# Fitting a nanobody to a hydrophobic patch among charges

Hydrophobic side chains can hold an interface together, but charged neighbours complicate the job, since burying a charge without a partner is costly. This site on bacterial 5-hydroxyisourate hydrolase poses that problem. Isoleucine, alanine, proline, methionine and valine lie across its strands, a short helix and a loop, with arginines and acidic residues close by.

The target sequence: MISTHVLDVSIGRPAPGMRVTASRVEDTRRSTIAADVTDSEGRVRELVPDMALVGGGVFELTFETGTYFSARGVTHFHPRVTVTIEVADPSQHYHVPVLVSPFGYTTYRGS

The starting nanobody (VHH): QVQLVESGGGSVQAGGSLRLSCAASGKTSGIDFYGWFRQAPGKEREGVAALALKNGETYYADSVKGRFTVSLDNAKNTVYLQMNSLKPEDTALYYCAAMRLPLGSDDPEKTEIYWGQGTQVTVSA

Structure prediction before any mutation:
């Protein structure tokens, strides 16, 4: 299962209402396998359920950061942020936090 | 709402074959994935096979790859799991599942998953 948490570090607060999609990547093909929106705490607790991870492989998480900042009247550089991860063991929980600012971002594997 | 009803479980000797069926009914036109899961006594439920309806791609757990095949009969709204070269380790309660993505006007606000009741598969040595 994949979960995420988005923090807007420009204001030191969660980033609610951000659209997040997940895609399976095979060679040059991408297939959307999940979509959700961050809650009031900036979280998607179950973004990608176990069914969508069967077989493992490479996945992309896309965060619509540009739409988020535009709705707030904030000048920004990234139209969206895409994080590529590898799922070797589909039975594990993968937490993928993103720290977003108007002109940068950081991501890592949380727990 | 989507309802899933599994059938085709039973007992078979090692090396044998079984075909599981999962009849889907209700609002099936918006389903994006079908999948098969299994749970053995004292173990966590694990994903076995998945079928992506948009592009027809199939995915398998390493433990069943090359032995199991997932397929869909659109006319019957029925998902199959063909299980060949069965092993005692394949003994489990097998569940059908369906997933709907929030991608259209009729879709839910977030990903939804529907589960069947399960069908027992027992493989004897």
């Amino acid at each position: 299962m994949i979960s995420t948490h988005v923090l807007d570090v420009s204001i030191g607060r969660p980033a609610p209402g951000m659209r997040v999609t997940a895609s399976r990547v095979e060679d040059t093909r991408r297939s959307t396998i999940a979509a959700d929106v961050t809650d009031s705490e900036g979280r998607v607790r179950e973004l990608v359920p176990d069914m969508a991870l069967v077989g493992g492989g490479v996945f992309e998480l896309t965060f619509e950061t540009g739409t988020y900042f535009s709705a707030r009247g904030v000048t920004h550089f990234h139209p969206r942020v895409t994080v590529t991860i590898e799922v070797a063991d589909p039975s594990q929980h993968y937490h993928v936090p993103v720290l977003v600012s108007p002109f940068g971002y950081t991501t890592y594997r949380g727990s | 709402q989507v309802q899933l009803v599994e059938s085709g479980g039973g007992s078979v000797q090692a090396g044998g074959s079984l075909r599981l069926s999962c009849a889907a009914s209700g609002k099936t036109s918006g389903i994006d994935f079908y999948g098969w899961f299994r749970q053995a006594p004292g173990k966590e439920r694990e994903g076995v096979a998945a079928l992506a309806l948009k592009n027809g791609e199939t995915y398998y757990a390493d433990s069943v790859k090359g032995r199991f095949t997932v397929s869909l009969d659109n006319a019957k709204n029925t998902v199959y799991l063909q299980m060949n070269s069965l092993k005692p380790e394949d003994t489990a309660l097998y569940y059908c599942a369906a997933m709907r993505l929030p991608l259209g006007s009729d879709d839910p606000e977030k990903t939804e998953i529907y589960w069947g009741q399960g069908t027992q598969v027992t493989v004897s040595a």

Residues are numbered sequentially along each chain, not by an antibody scheme. All structures and changes in binding here come from computation, not measurement.

At the outset, the binder's framework Phe37 rests on target Asp50 and Met51, while CDR3 Ala97 and Met99 also meet that methionine. The rest of CDR3 reaches along target residues 32 to 36, and CDR2 faces target Arg24, Glu26, Arg29, Ser31 and Val54. Every step alters the working design, meaning the best one so far, and is judged against it.

## 1. F33Y/L101D/L103I/I113F

Binder Phe33 touches target Ile33, and in CDR3, Leu101 lies on target Ile33 and Ala34, Leu103 on Thr32 and Ile113 on Pro49. With all four changed, the modelled interface deteriorates sharply, and the binder cannot be placed reliably. A carboxylate at the nonpolar 101 contact is a plausible cause, but no change is isolated.

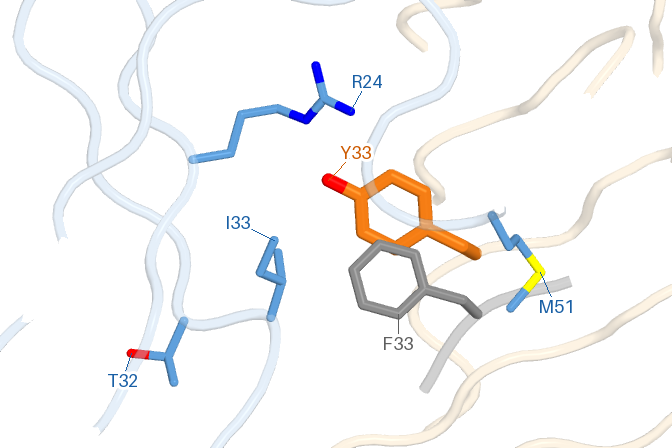
F33Y near target Arg24, Thr32, Ile33 and Met51, with the old side chain gray, the new one orange and target residues blue. These views use one predicted model apiece and draw its polar contacts as dashes; some don't hold up in repeat predictions, and the text doesn't count them.

## 2. L101W

Tryptophan alone replaces the binder leucine that sits against target Ile33 and Ala34. The predicted effect is strongly negative, with no trustworthy pose. Both residues are hydrophobic, so the trouble may be fitting a broad, rigid indole against the strand.

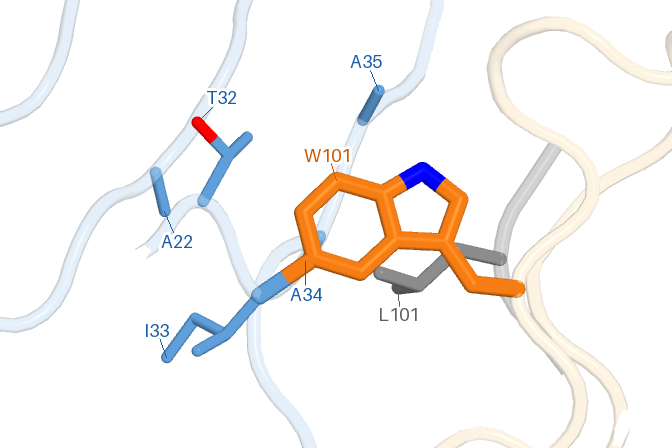
L101W beside target Ala22 and Thr32 through Ala35.

## 3. L101I/P102N/L103V/E109Q

Binder Leu101 covers target Ile33 and Ala34, Pro102 meets Ala35, Leu103 meets Thr32, and Glu109 grazes Asp36. Predicted binding is essentially unchanged, and the working design stays.

Ile101 keeps leucine's partners and adds target Thr32, while Val103 shifts to Ala35. Asn102 only brushes target Ala35, and Gln109 brushes Ala35 and Asp36. Compact aliphatic residues seem able to share out this surface in different ways.

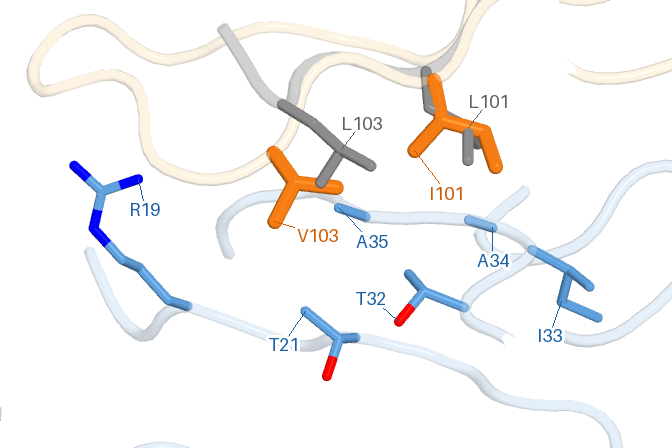
L101I and L103V with target Arg19, Thr21 and Thr32 through Ala35.

## 4. A50G

Binder Ala50, in CDR2, presses its methyl group against target Val54. Removing it is expected to reduce affinity greatly, and the binding geometry becomes uncertain. Glycine may leave a gap, loosen the backbone, or both.

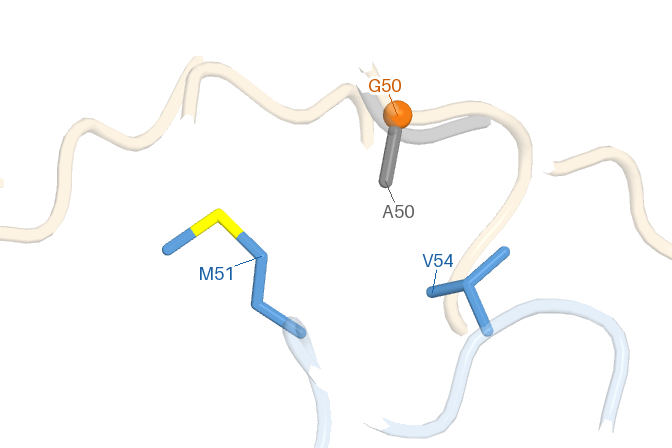
A50G, overlaid on the earlier design's pose, near target Met51 and Val54.

## 5. L101Y

Tyrosine now takes the place of binder Leu101 over target Ile33 and Ala34. This variant is a far poorer predicted binder, without a dependable pose. Taken with tryptophan, it suggests that aromatic rings are too bulky here.

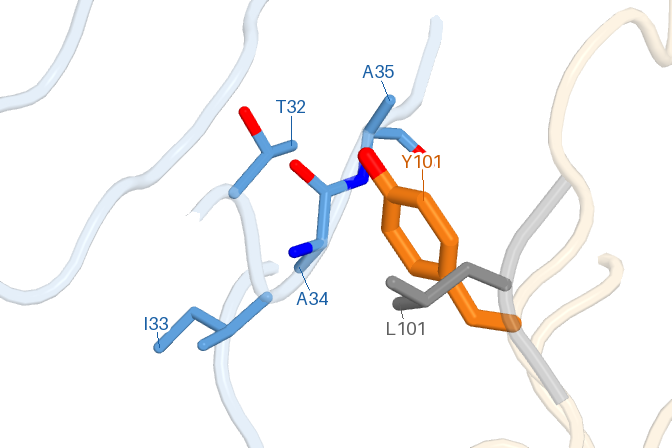
L101Y alongside target Thr32 through Ala35.

## 6. Y59W

Binder Tyr59 spans target Arg24, Glu26 and Val54. With tryptophan there, the design is predicted to bind more weakly, and its placement is unclear. Tyrosine's single ring and hydroxyl may suit this partly charged, partly nonpolar spot better than an indole does.

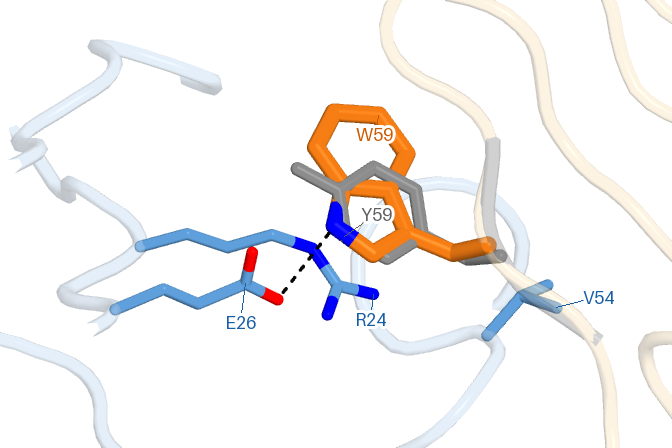
Y59W among target Arg24, Glu26 and Val54.

## 7. K110R

Binder Lys110 leans on target Asp36, and arginine preserves its charge. The modelled interface is about as good as before, so lysine stays. Arg110 keeps the contact and forms a salt bridge with the aspartate. Perhaps the ion pair merely repays the cost of displacing water.

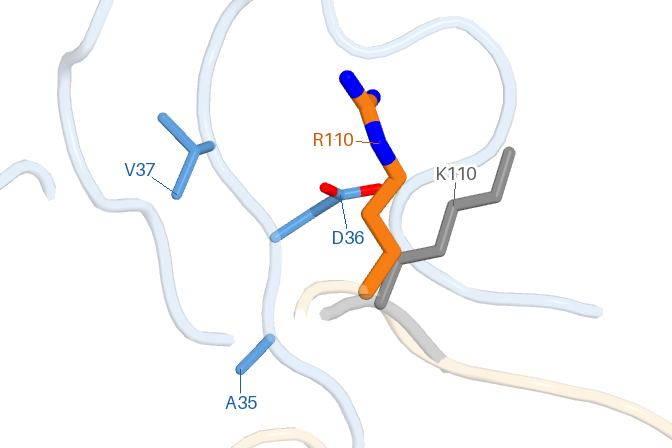
K110R next to target Ala35, Asp36 and Val37.

## 8. E57K/Y59M/K110L/T111L

Binder Glu57 forms a salt bridge with target Arg29 but lies near the like-charged Glu26. Binder Tyr59 covers target Arg24, Glu26 and Val54, Lys110 touches Asp36, and Thr111 skims Ala34, Ala35 and Pro49.

The combined predicted effect is heavily negative, and no convincing complex emerges. Lys57 could repel target Arg29, and Met59 lacks a ring, but the causes cannot be separated here.

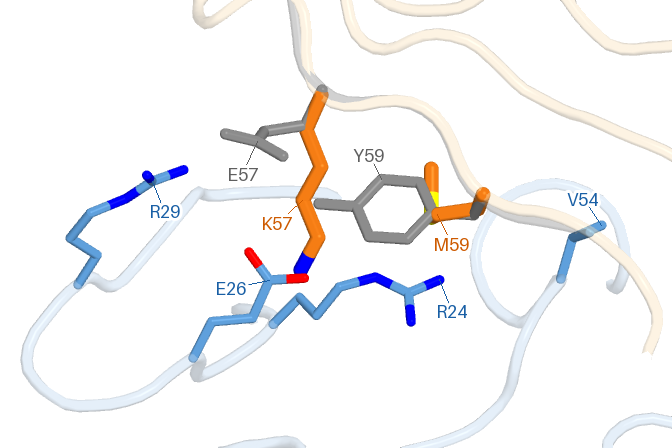
Y59M and E57K, overlaid on the earlier design's pose, with target Arg24, Glu26, Arg29 and Val54.

## 9. T111L

On its own, leucine replaces binder Thr111, which makes only glancing contact with target Ala34, Ala35 and Pro49. The modelled interface deteriorates severely, leaving the pose unresolved. This change could therefore account for the previous result by itself. A light contact is apparently no guarantee that a larger hydrophobic group will fit.

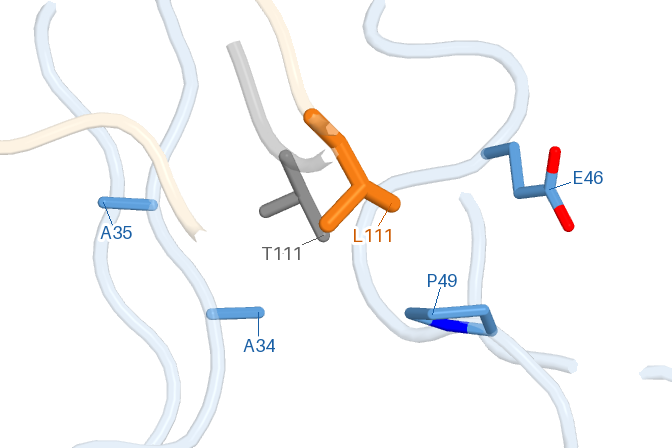
T111L, overlaid on the earlier design's pose, near target Ala34, Ala35, Glu46 and Pro49.

## 10. T111I

Isoleucine keeps the branching of binder Thr111, at the fringe of target Ala34, Ala35 and Pro49, but drops its hydroxyl. It is predicted to bind much more weakly, again with no reliable placement. Two differently shaped hydrocarbons faring alike hints that this position needs polarity.

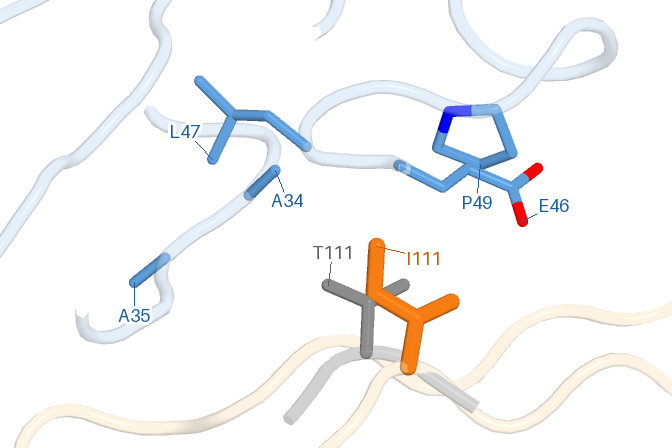
T111I with target Ala34, Ala35, Glu46, Leu47 and Pro49.

## 11. N55D/M99V/D107V/T111N

Binder Asn55 hydrogen-bonds to target Ser31, and Met99 lies across target Pro49, Met51 and Ala52. Binder Asp107 has no consistent partner, while Thr111 skims target Ala34, Ala35 and Pro49. The modelled interface improves, and this becomes the working design.

Asp55 now forms a salt bridge with target Arg29, Val99 touches only Met51, and Asn111 settles against Pro49. Val107 still has no lasting contact. Elsewhere, binder Phe33 gains target Ala52, Ala50 gains Met51 and Leu103 gains Ala34, while binder Ala97, Pro102 and Ile113 lose their respective contacts with target Met51, Ala35 and Pro49.

The smaller valine may let the surfaces reseat, and asparagine fits the idea of a polar 111, but the credit belongs to the group.

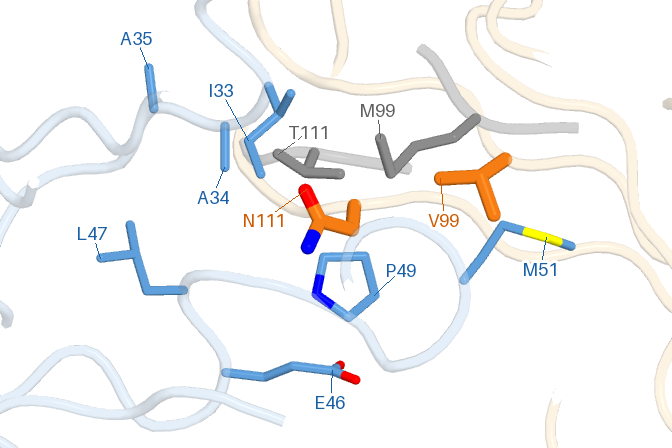
M99V and T111N with target Ile33, Ala34, Ala35, Glu46, Leu47, Pro49 and Met51.

## 12. Y59P

Binder Tyr59 now rests on target Arg24 and Val54. Proline in its place is expected to reduce affinity drastically, and no firm pose is found. It removes both the aromatic ring and a backbone NH, so it may disturb the binder's own strand as well as the contact.

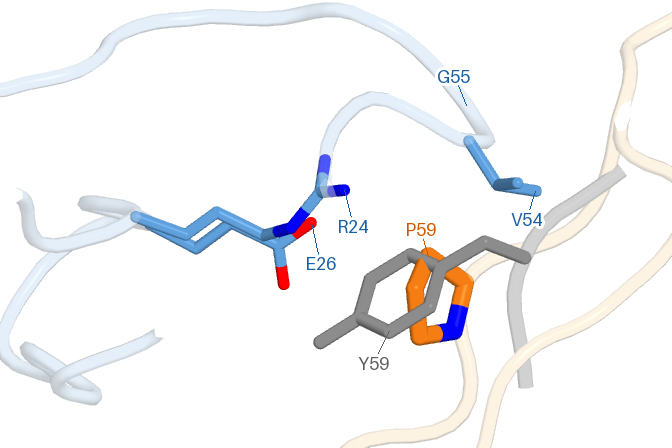
Y59P near target Arg24, Glu26, Val54 and Gly55.

## 13. L101W

Tryptophan is tried in the new working design, where binder Leu101 touches target Ile33 and Pro49. The result is a much poorer predicted binder of uncertain orientation. The shifted contacts seem to leave no more room for a large ring.

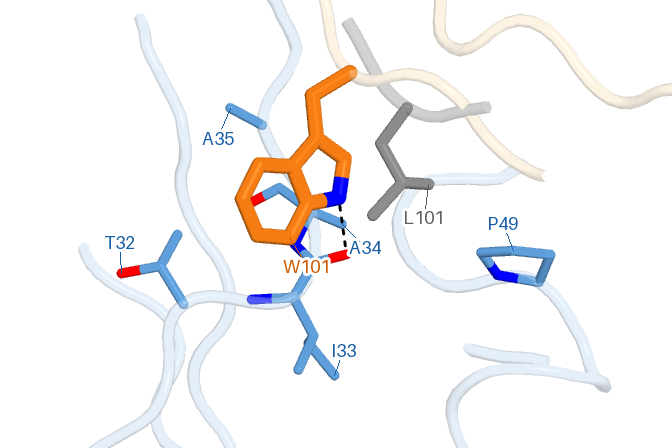
L101W beside target Thr32 through Ala35 and Pro49.

## 14. F33S/Y34S/Y59F/L103I

Binder Phe33 covers target Ile33, Met51 and Ala52, with binder Tyr34 just reaching Met51. Binder Tyr59 meets target Arg24 and Val54, and Leu103 meets target Ala34 and Ala35.

The predicted effect is strongly negative, and the complex is poorly defined. Stripping two rings from around target Met51 is a likely cause, though Phe59 and Ile103 may contribute.

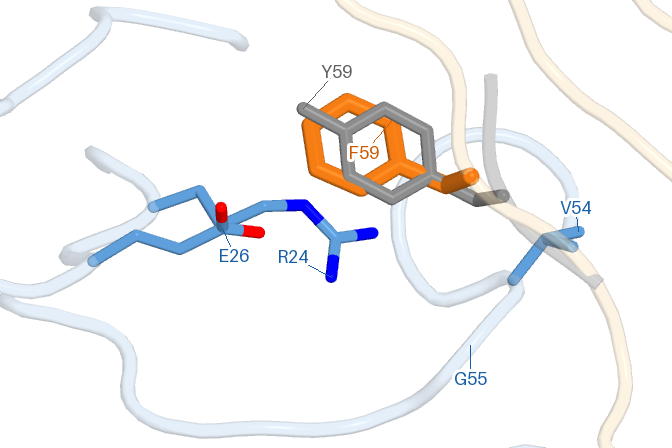
Y59F among target Arg24, Glu26, Val54 and Gly55.

## 15. F33E

Glutamate replaces the binder ring that lies on target Ile33, Met51 and Ala52. The modelled interface deteriorates steeply, with no credible pose. None of those side chains can pair with a carboxylate, so the change probably trades hydrophobic packing for an unsatisfied charge.

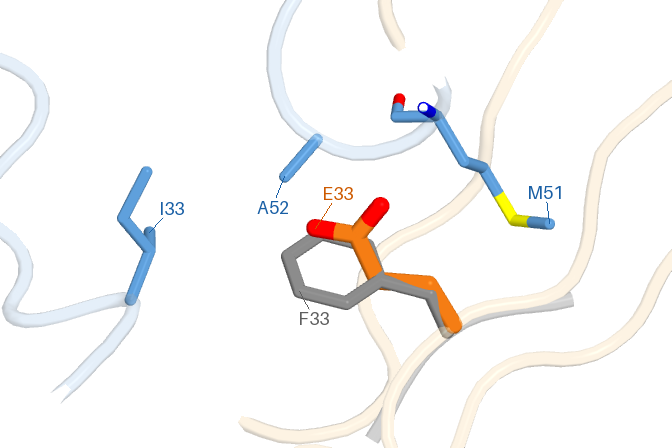
F33E facing target Ile33, Met51 and Ala52.

## 16. E57Y

Binder Glu57, salt-bridged to target Arg29 yet close to Glu26, becomes tyrosine. The variant is predicted to bind much more tightly and takes over as the working design.

Tyr57 lies against target Arg29, and binder Asn111 gains a hydrogen bond to the backbone of target Glu46. An aromatic ring is a good partner for arginine, and a neutral one escapes repulsion from target Glu26. Those benefits apparently outweigh the lost salt bridge.

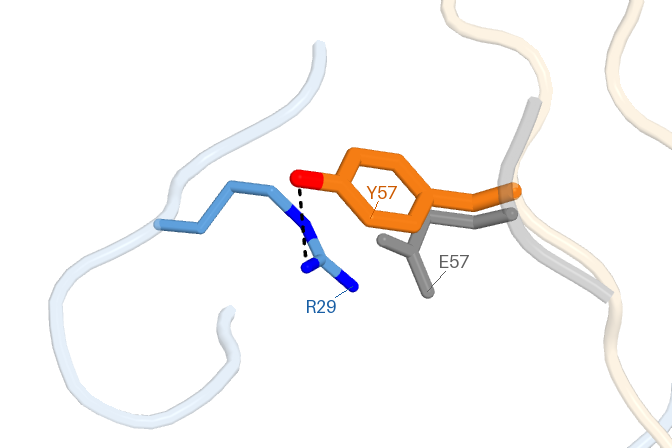
E57Y with target Arg29.

## 17. Y34M

Methionine replaces binder Tyr34, which lightly touches target Met51. The predicted effect is negative. Met34 makes the same faint contact, binder Leu103 picks up target Thr32, and a hydrogen bond that binder Asp55 makes to target Ser31 in the working design disappears. These shifts do not clearly explain the outcome; the tyrosine may help brace the binder's own loops.

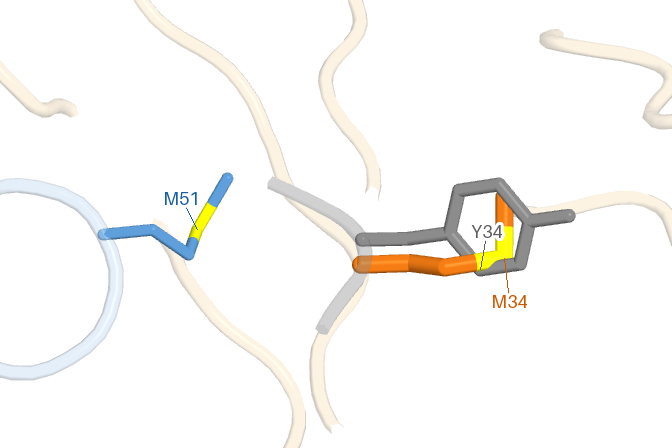
Y34M near target Met51.

## 18. K110E

Binder Lys110, by now without a stable target contact, has its charge reversed. This is expected to enhance affinity greatly, and the variant becomes the working design.

Glu110 has no regular partner either. Binder Leu101 gains target Ala34, and Asp55 loses its bond to target Ser31, as it did with Y34M. The contacts leave so large a gain unexplained, though longer-range electrostatics or CDR3 shape could be involved.

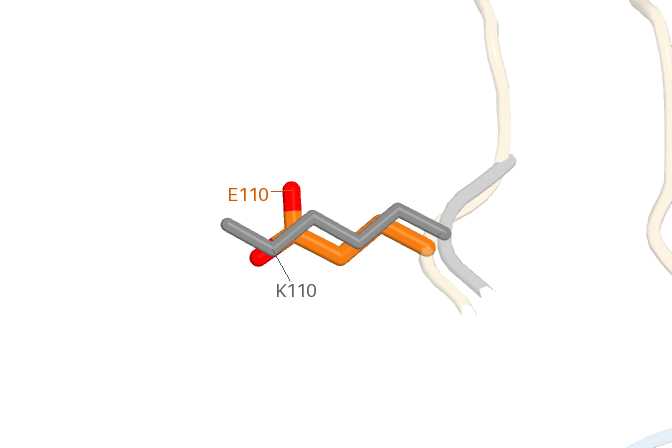
K110E, with no target residue close enough to be drawn.

## 19. L103M

Binder Leu103, which lies on target Ala34 and Ala35, becomes methionine. Predicted affinity hardly moves, and leucine is kept. Met103 extends over target Thr32 and Ile33 as well, but its greater flexibility may offset the wider coverage.

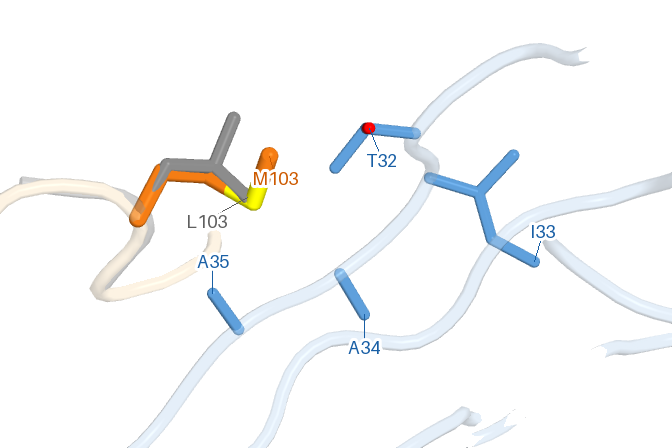
L103M along target Thr32 through Ala35.

## What this target wants from a binder

The best design comes from step 18 and carries N55D/E57Y/M99V/D107V/K110E/T111N. It is a far better predicted binder than the start, and its interface is modelled with confidence.

Its sequence: QVQLVESGGGSVQAGGSLRLSCAASGKTSGIDFYGWFRQAPGKEREGVAALALKDGYTYYADSVKGRFTVSLDNAKNTVYLQMNSLKPEDTALYYCAAVRLPLGSDVPEENEIYWGQGTQVTVSA

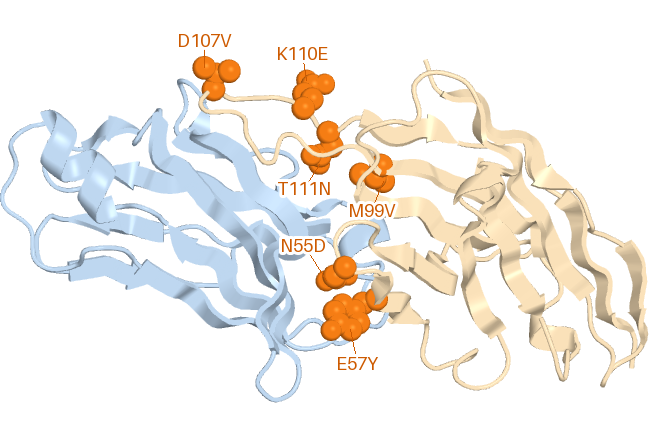
The whole final complex, with the target pale blue, the binder pale orange and side chains that differ from the start as orange spheres.

The predictions favor a nonpolar enclosure for target Met51, built from binder Phe33, Phe37, Ala50 and Val99. Keep a hydrophobic ring at 33, the methyl at 50 and the neighbouring Tyr34. Along the target's strand, they favor medium-sized aliphatic residues: binder Leu101 on target Ala34 and Pro49, and the more forgiving Leu103 on Ala34 and Ala35.

Toward the target's arginines, the models prefer tyrosines. Binder Tyr57 both packs against and hydrogen-bonds to target Arg29, while Tyr59 spans Arg24 and Val54. Position 111 appears to need a small polar side chain, and the final asparagine hydrogen-bonds to target Glu46, including its backbone. The binder's backbone at Ser105 and Glu109 bonds to target Arg19 and Asp36 respectively, and Pro108 rests on target Val37 and Asp39. Glutamate is favored over lysine at 110 despite making no steady contact.

The predictions argue against glutamate at binder position 33, methionine at 34, glycine at 50, tryptophan or proline at 59, large aromatics at 101, and leucine or isoleucine at 111. They favor side chains matched to the local shape and polarity, since an extra salt bridge or a wider contact does not by itself raise predicted affinity.